Interviewer: This site on a GGDEF domain-containing protein from Rossellomorea mixes acidic and basic side chains with aromatic rings, so a binder must satisfy charges while covering nonpolar surface.

The target is: MKEKVDRELVILANQDDLTGVLNRRAFTRSAEEFVRHNEKGMQHSFLLFDVDHFKQINDTYGHLAGDQVLQDMSTTIQGQLTDKDLFGRYGGDEFAILLVDKGIEASNRFTEQLISSLHSTKSTVPYQVSIGITTFETSTLEELYACCDEALYEAKKAGRNQFKRW

The starting nanobody is: QVQLQESGGGLVQPGGSLRLSCAASGSISSLYTMGWYRQAPGKQREPVAISPHRGPPEYAEPVKGRFTISRDNAQNKVYLQMNSLKPEDTAVYYCWLDRHYLATESWGQGTQVTVSS

Modelled complex:
Amino acid sequence: MKEKVDRELVILANQDDLTGVLNRRAFTRSAEEFVRHNEKGMQHSFLLFDVDHFKQINDTYGHLAGDQVLQDMSTTIQGQLTDKDLFGRYGGDEFAILLVDKGIEASNRFTEQLISSLHSTKSTVPYQVSIGITTFETSTLEELYACCDEALYEAKKAGRNQFKRW
Amino acid sequence: QVQLQESGGGLVQPGGSLRLSCAASGSISSLYTMGWYRQAPGKQREPVAISPHRGPPEYAEPVKGRFTISRDNAQNKVYLQMNSLKPEDTAVYYCWLDRHYLATESWGQGTQVTVSS
């Protein structure tokens, strides 16, 4: 009884209600703790992304369809992560991933596969994402976010539905 | 943490103008979402104007066209220009900052704006 209630309270405190990924508070706390304690000599990667034209999806198909897009995307991506990776929703259609022990080549392959898998999803509403990515050994969450936010902006300027590396 | 201090409140007649200023104790990053909230007597605190880290400012419907938020990151300040003030704008106005990437908020102590004949 107590253990089940404690698990439900942890889920409510840490998970996004719509998608089940980490909410903003839990993701940022876990990511900052990881960055503070990570081992030297290992490379990791940070991804920041959002759904291309998400407002237009909502305006055209309704908010229920937009919610289903976020759920489909989240489920598809979670199937490609390890239990050491962090995946969270900052809010709206903005999401972040911390890939543990994936350097430049490995994170490029992961990101290419991610985009490809979203193109082939069975969602009734087609959607695409734009992604900013950076690879690091030692950094701060602020630096990672800033680098990826700029790279994400560049991916959108270059035509969307792609990633850019910082 | 970042400390916020508002100034510029006071008593003004209907139709008048006020400019609120908010000074931050540390550097203001372009990654911060900043804004102004207000709380009228007996009401919940509500957003008035938001300057997000990405995109244009957003305004509550009752203040659209009358209020303008602006930022000066070099001077660590945020402003709220309030024109065509009405009695219903009477409230304590709070400066607010959200470090979006860390999910942490900071609040000022508030400044009173009273619109009355």
């Amino acid at each position: 009884m107590k253990e089940k209630v404690d698990r439900e309270l942890v889920i409510l405190a840490n998970q996004d209600d719509l998608t089940g990924v980490l909410n903003r508070r839990a993701f940022t706390r876990s990511a900052e703790e990881f960055v503070r304690h990570n081992e030297k000599g290992m490379q990791h990667s940070f991804l920041l992304f959002d759904v291309d034209h998400f407002k237009q999806i909502n305006d055209t198909y309704g908010h229920l369809a937009g919610d289903q897009v976020l759920q489909d995307m989240s489920t598809t991506i979670q199937g490609q992560l390890t239990d050491k990776d962090l995946f969270g929703r900052y809010g709206g259609d903005e999401f972040a991933i911390l890939l543990v022990d994936k350097g430049i080549e490995a994170s490029n392959r992961f990101t290419e596969q991610l985009i490809s898998s979203l193109h082939s999803t069975k969602s009734t509403v087609p959607y695409q994402v734009s992604i900013g990515i950076t690879t690091f050994e030692t950094s701060t969450l602020e630096e990672l976010y800033a680098c990826c936010d700029e790279a994400l902006y560049e991916a959108k300027k270059a035509g969307r539905n792609q990633f850019k590396r910082w | 943490q970042v400390q916020l201090q508002e100034s510029g409140g006071g008593l003004v007649q209907p139709g008048g103008s006020l400019r609120l200023s908010c000074a931050a104790s540390g550097s203001i990053s372009s990654l911060y979402t900043m804004g102004w909230y207000r709380q009228a007597p007996g009401k919940q605190r509500e957003p008035v104007a938001i300057s997000p880290h990405r995109g244009p400012p957003e305004y509550a419907e009752p203040v659209k066209g009358r209020f303008t938020i602006s930022r000066d990151n070099a001077q660590n300040k945020v402003y709220l220009q309030m024109n065509s003030l009405k009695p219903e704008d009477t409230a304590v106005y709070y400066c607010w900052l959200d470090r979006h990437y860390l999910a942490t908020e900071s609040w000022g102590q508030g400044t009173q704006v009273t619109v009355s004949s």

How do they meet?

Designer: All structures and effects on binding here are a model's predictions, with no assay behind them. Numbered sequentially along each chain, binder Leu31 in CDR1 and His53 in CDR2 lie against target Tyr145, while binder Arg54 pairs with target Glu94 and Asp149. CDR3 spans target Arg24, Thr28, Tyr90 and Glu142.

Interviewer: How does the binder variant L31P/H53N/R54G compare with the start?

Designer: Its predicted affinity falls far short. Glycine cannot make Arg54's salt bridges, and the other substitutions replace side chains covering target Tyr145. The variant cannot be placed reliably, and no single loss is isolated.

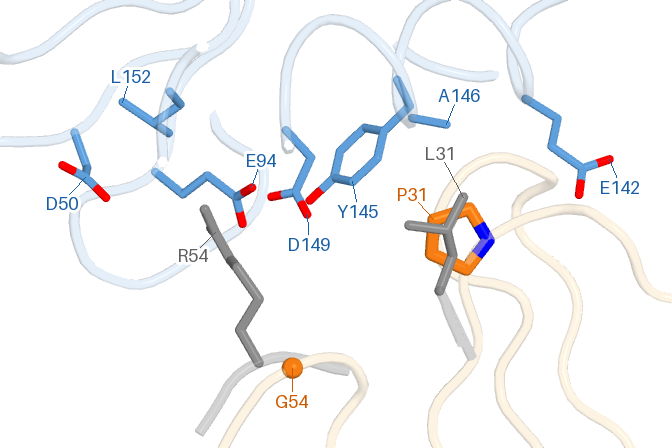
R54G and L31P are overlaid on the earlier pose, with old side chains gray, new ones orange, and target residues, including Glu94, Tyr145 and Asp149, blue. Throughout, dashed lines are the polar contacts of just the one model drawn; the discussion ignores those that don't recur across predictions.

Interviewer: Describe the binding consequence of L31A/R54K/H100V.

Designer: Decline, as predicted. Lysine keeps the charge, but alanine offers less surface, and valine cannot reproduce the polar ring of His100, which hydrogen-bonds to target Arg24, Glu94 and Tyr145. The new contacts are uncertain.

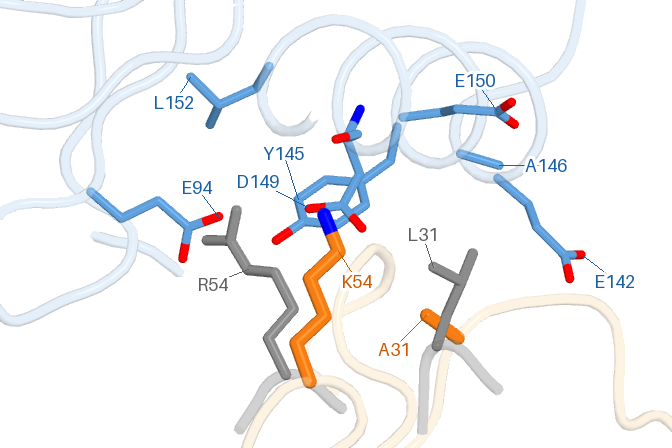
R54K and L31A are overlaid on the earlier pose near target Glu94, Tyr145 and Asp149.

Interviewer: Is complex formation favoured or disfavoured by L31M?

Designer: Disfavoured, in the model. Leucine rests against target Tyr145 and Ala146, and its branched shape may fit better than flexible methionine, though no dependable pose confirms this.

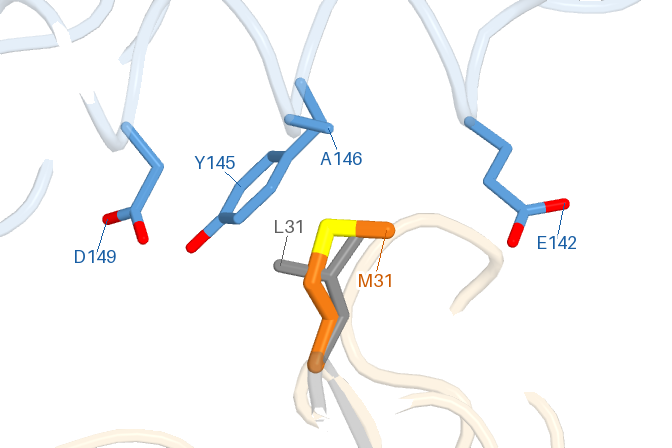
L31M appears beside target Tyr145 and Ala146.

Interviewer: How does Y101E/L102I/A103Y compare with the running best?

Designer: It is predicted to fall far short. Binder Tyr101 lies against target Glu142 and Tyr145, so glutamate there could bring repulsion. Tyrosine at 103 might also crowd target Arg24, but the geometry is unresolved.

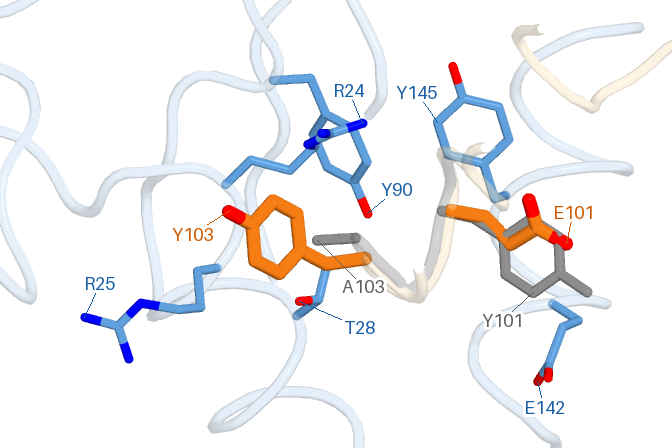
Y101E and A103Y appear with target Arg24, Glu142 and Tyr145.

Interviewer: In brief, what follows from H53T/H100Y/Y101G?

Designer: A large predicted decline. All three original rings contact target Tyr145. Removing two and enlarging the third plausibly dismantles that enclosure, although no reliable pose emerges.

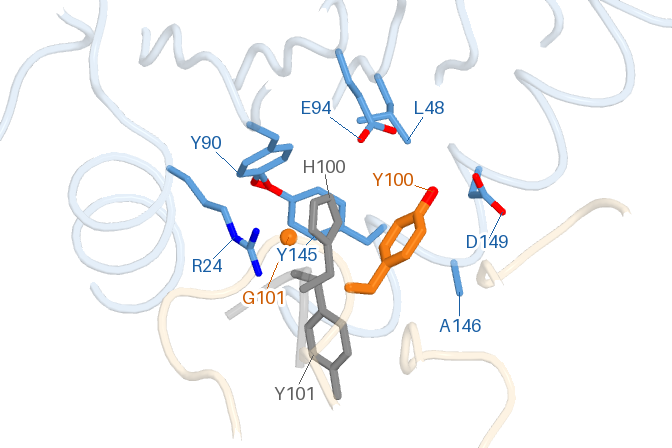
H100Y and Y101G appear with target Tyr90, Glu94 and Tyr145.

Interviewer: Does D98Y favour or disfavour the complex?

Designer: It strongly disfavours it, by prediction. Binder Asp98 forms a salt bridge with target Arg24, which neutral, bulky tyrosine cannot replace. Even without a clear pose, this lone substitution suggests that the pairing matters.

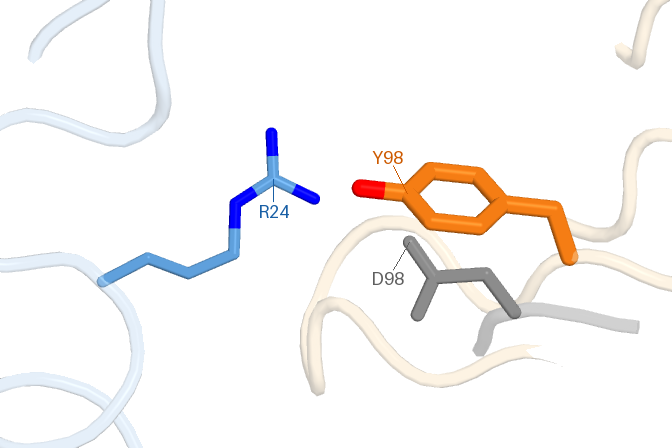
D98Y appears beside target Arg24.

Interviewer: How does S29N/L31R/L102D compare in affinity?

Designer: It is predicted to outperform the start and becomes the running best. Arg31 keeps contact with target Ala146 and adds salt bridges to Asp149 and Glu150, a plausible but unisolated source of the gain. Binder Asn29 has no lasting contact. Binder Asp102 loses leucine's backbone hydrogen bond to target Thr28 and sits near the like charge of target Glu32.

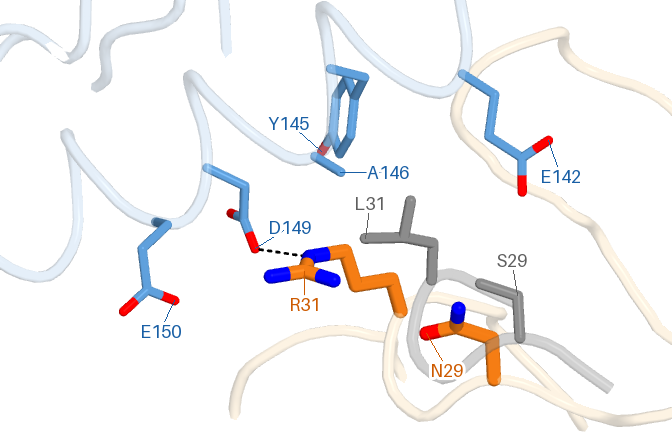
L31R and S29N appear with target Glu142, Asp149 and Glu150.

Interviewer: Sum up D98K/Y101V/D102N on that design.

Designer: A steep computed decline, with placement uncertain. Lysine puts a positive charge where aspartate pairs with target Arg24, and valine removes the ring covering target Leu141, Glu142 and Tyr145. These costs probably outweigh any relief from neutralising binder Asp102.

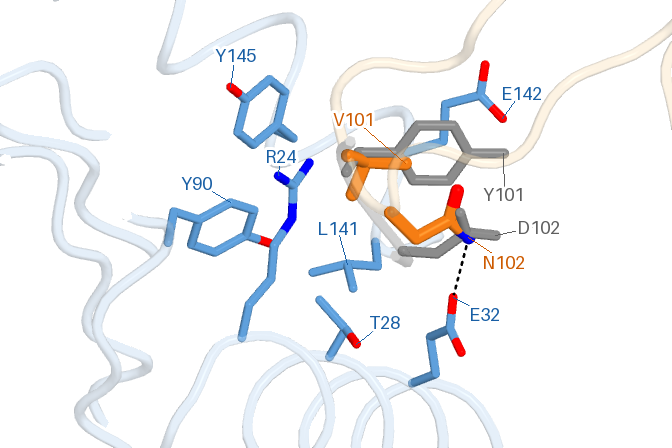
Y101V and D102N appear with target Glu32, Leu141 and Tyr145.

Interviewer: Is binding favoured by D102I alone?

Designer: It is strongly disfavoured in the prediction. Removing an acid near target Glu32 looks helpful, yet no trustworthy pose results. The contacts do not explain this.

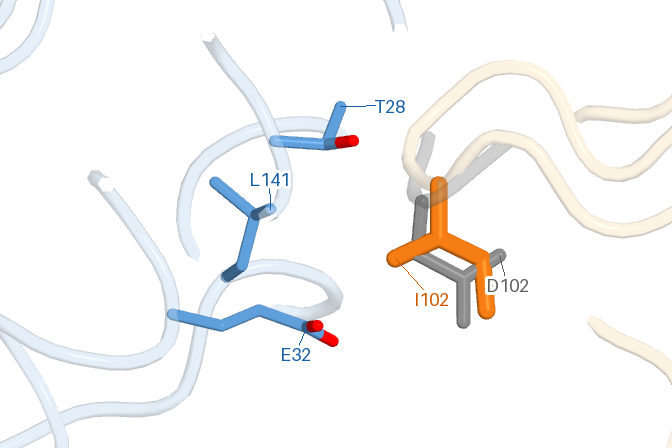
D102I appears with target Thr28, Glu32 and Leu141.

Interviewer: How does R31I/Y101W/A103E fare against the running best?

Designer: Its modelled affinity falls far short. Isoleucine cannot keep the salt bridges to target Asp149 and Glu150, and tryptophan may be too large beside target Tyr145. Glutamate could suit target Arg24, but no firm pose supports that.

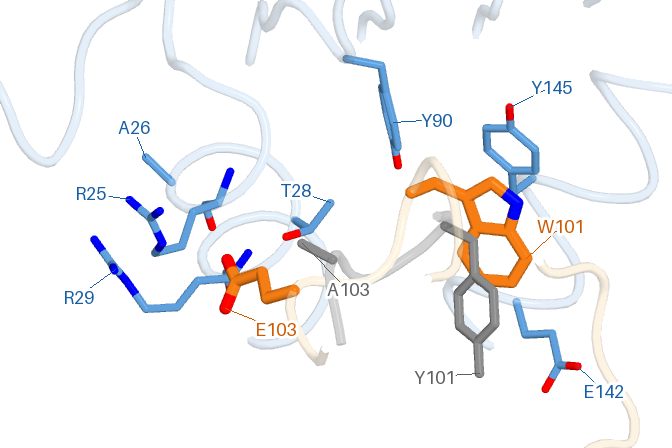
Y101W and A103E are overlaid on the earlier pose near target Arg25, Thr28 and Tyr145.

Interviewer: Briefly, what does R31Q/R54K/A103V do?

Designer: A large decline is expected. Both arginines pair with target Asp149; glutamine is neutral, and lysine lacks arginine's broad hydrogen-bonding group. Valine adds bulk by target Arg24. With the pose unsettled, any of these could contribute.

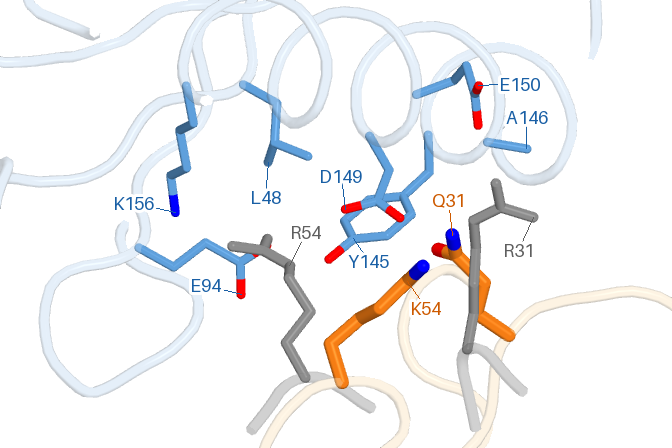
R31Q and R54K are overlaid on the earlier pose near target Asp149, Glu150 and Lys156.

Interviewer: Is complex formation favoured or disfavoured by H100W?

Designer: Favoured, in the model, making this the running best. Tryptophan keeps hydrogen bonds to target Glu94 and Tyr145 and contact with Tyr90. It also lies against target Arg24, with a backbone hydrogen bond there, while binder His53 gains a bond to Glu94. The larger ring probably fills the site better while retaining an NH donor.

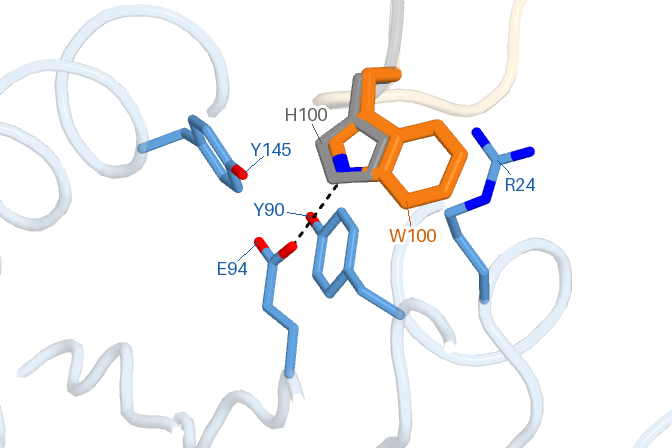
H100W appears with target Arg24, Tyr90, Glu94 and Tyr145.

Interviewer: How does R31L/Y101A/D102I compare with that design?

Designer: It outperforms it in predicted affinity and is carried forward. Leu31 gives up the salt bridge but still covers target Tyr145, Ala146 and Asp149. Ala101 loses a hydrogen bond to target Glu142 but keeps the backbone bond to Tyr90. Binder Ile102 now rests against target Glu32, Leu141 and Glu142, and binder Arg99 gains a salt bridge to Glu142.

Since D102I alone does badly in the earlier background, context seems decisive. Perhaps shrinking residue 101 lets isoleucine reach Leu141.

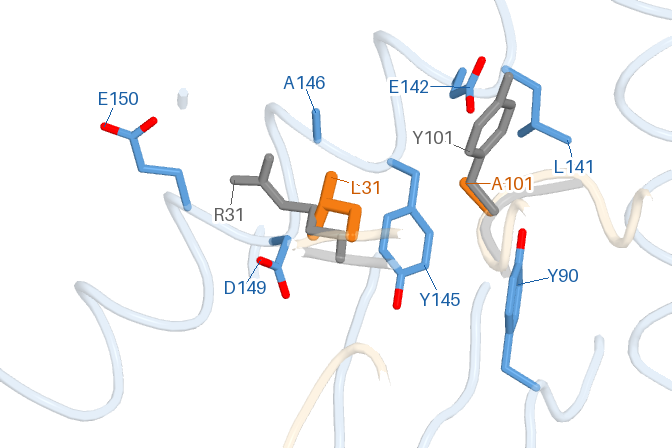
Y101A and R31L appear with target Tyr90, Glu142, Tyr145 and Asp149.

Interviewer: Give the consequence of Y32A/R99E/I102L in a phrase.

Designer: A large predicted decline. Reversing binder Arg99's charge removes its bridge to target Glu142, a likely contributor. Leu102 also loses contact with target Glu32, and binder Ala101 with Glu142, though binder Asn29 gains a hydrogen bond to Glu142. Binder Tyr32 has only a glancing contact to lose.

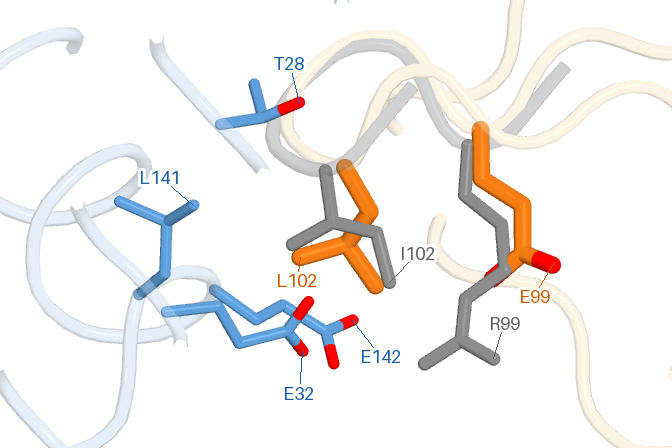
I102L and R99E appear with target Glu32, Leu141 and Glu142.

Interviewer: Does R54N/R99K/W100E favour the complex?

Designer: It is predicted to disfavour it heavily, leaving no clear pose. Asparagine cannot replace Arg54's salt bridges to target Asp50, Glu94 and Asp149. Glutamate at 100 removes the large ring and probably repels target Glu94.

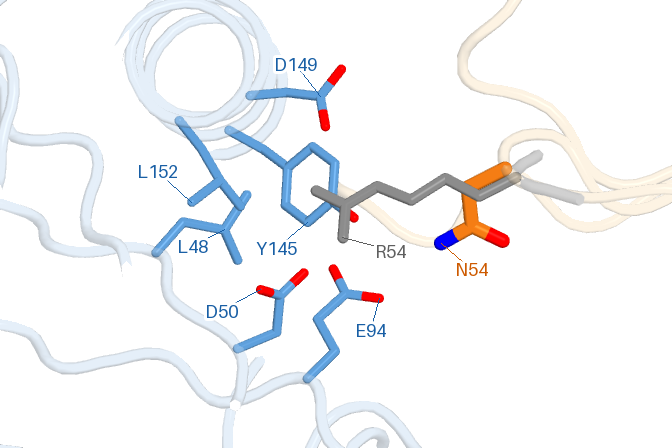
R54N is overlaid on the earlier pose near target Asp50, Glu94 and Asp149.

Interviewer: Where does L31I/R54L/R99E stand against the running best?

Designer: Far short, in computed affinity. Both arginines facing target acids are gone, and Glu99 may repel target Glu142. That seems more disruptive than reshaping Leu31, though the new arrangement is uncertain.

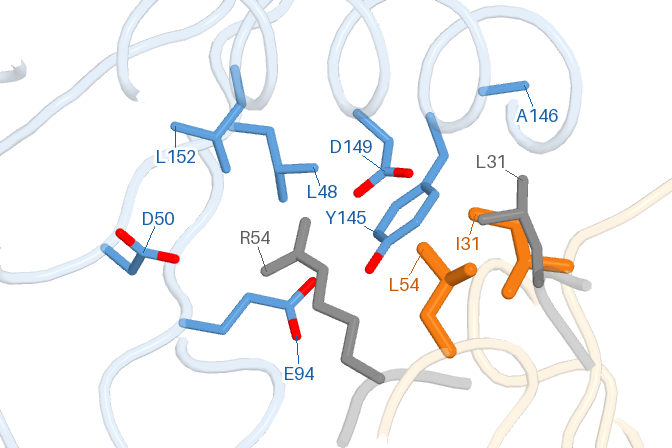
R54L and L31I are overlaid on the earlier pose near target Glu94, Tyr145 and Asp149.

Interviewer: In short, what comes of L31V/Y32L/I102K?

Designer: A sharp predicted decline, although Lys102 forms a salt bridge with target Glu32. It loses contact with target Leu141, binder Val31 no longer reaches target Ala146 or Asp149, and binder His53 loses its hydrogen bond to target Tyr145. Binder Leu32 makes no stable contact. The new charge pair apparently cannot repay these losses.

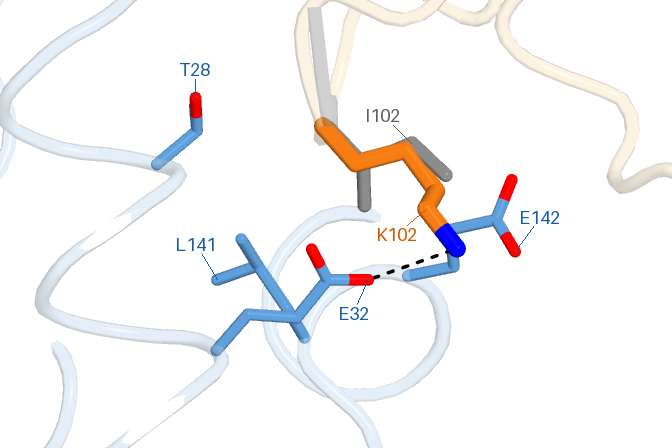
I102K appears with target Glu32, Leu141 and Glu142.

Interviewer: Which design is best overall?

Designer: The one carrying S29N/H100W/Y101A/L102I relative to the start, with Leu31 restored. Its predicted binding is far better than the start's, with moderate confidence in the interface.

Its sequence is: QVQLQESGGGLVQPGGSLRLSCAASGSINSLYTMGWYRQAPGKQREPVAISPHRGPPEYAEPVKGRFTISRDNAQNKVYLQMNSLKPEDTAVYYCWLDRWAIATESWGQGTQVTVSS

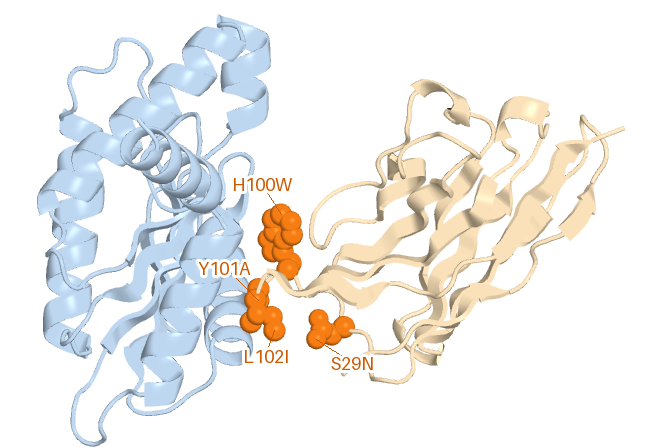
The whole complex shows the target in pale blue and the binder in pale orange, with side chains that differ from the start as orange spheres.

Interviewer: What does this target want from a binder?

Designer: The predictions favour matched charges around a closely fitted aromatic centre. Binder Asp98 pairs with target Arg24, binder Arg54 with target Asp50, Glu94 and Asp149, and binder Arg99 with target Glu142, although neither arginine is changed alone. At the centre, they favour tryptophan at binder position 100 against target Arg24, Tyr90 and Tyr145, supported by hydrogen bonds from binder His53.

Binder position 31 accommodates leucine or arginine. Isoleucine at 102 suits the surface around target Leu141 in a design that also has Trp100 and a small Ala101, so neighbouring positions are best judged together. The predictions argue against removing or reversing the paired charges, putting small or acidic residues at 100, and trading nonpolar contact for an extra salt bridge.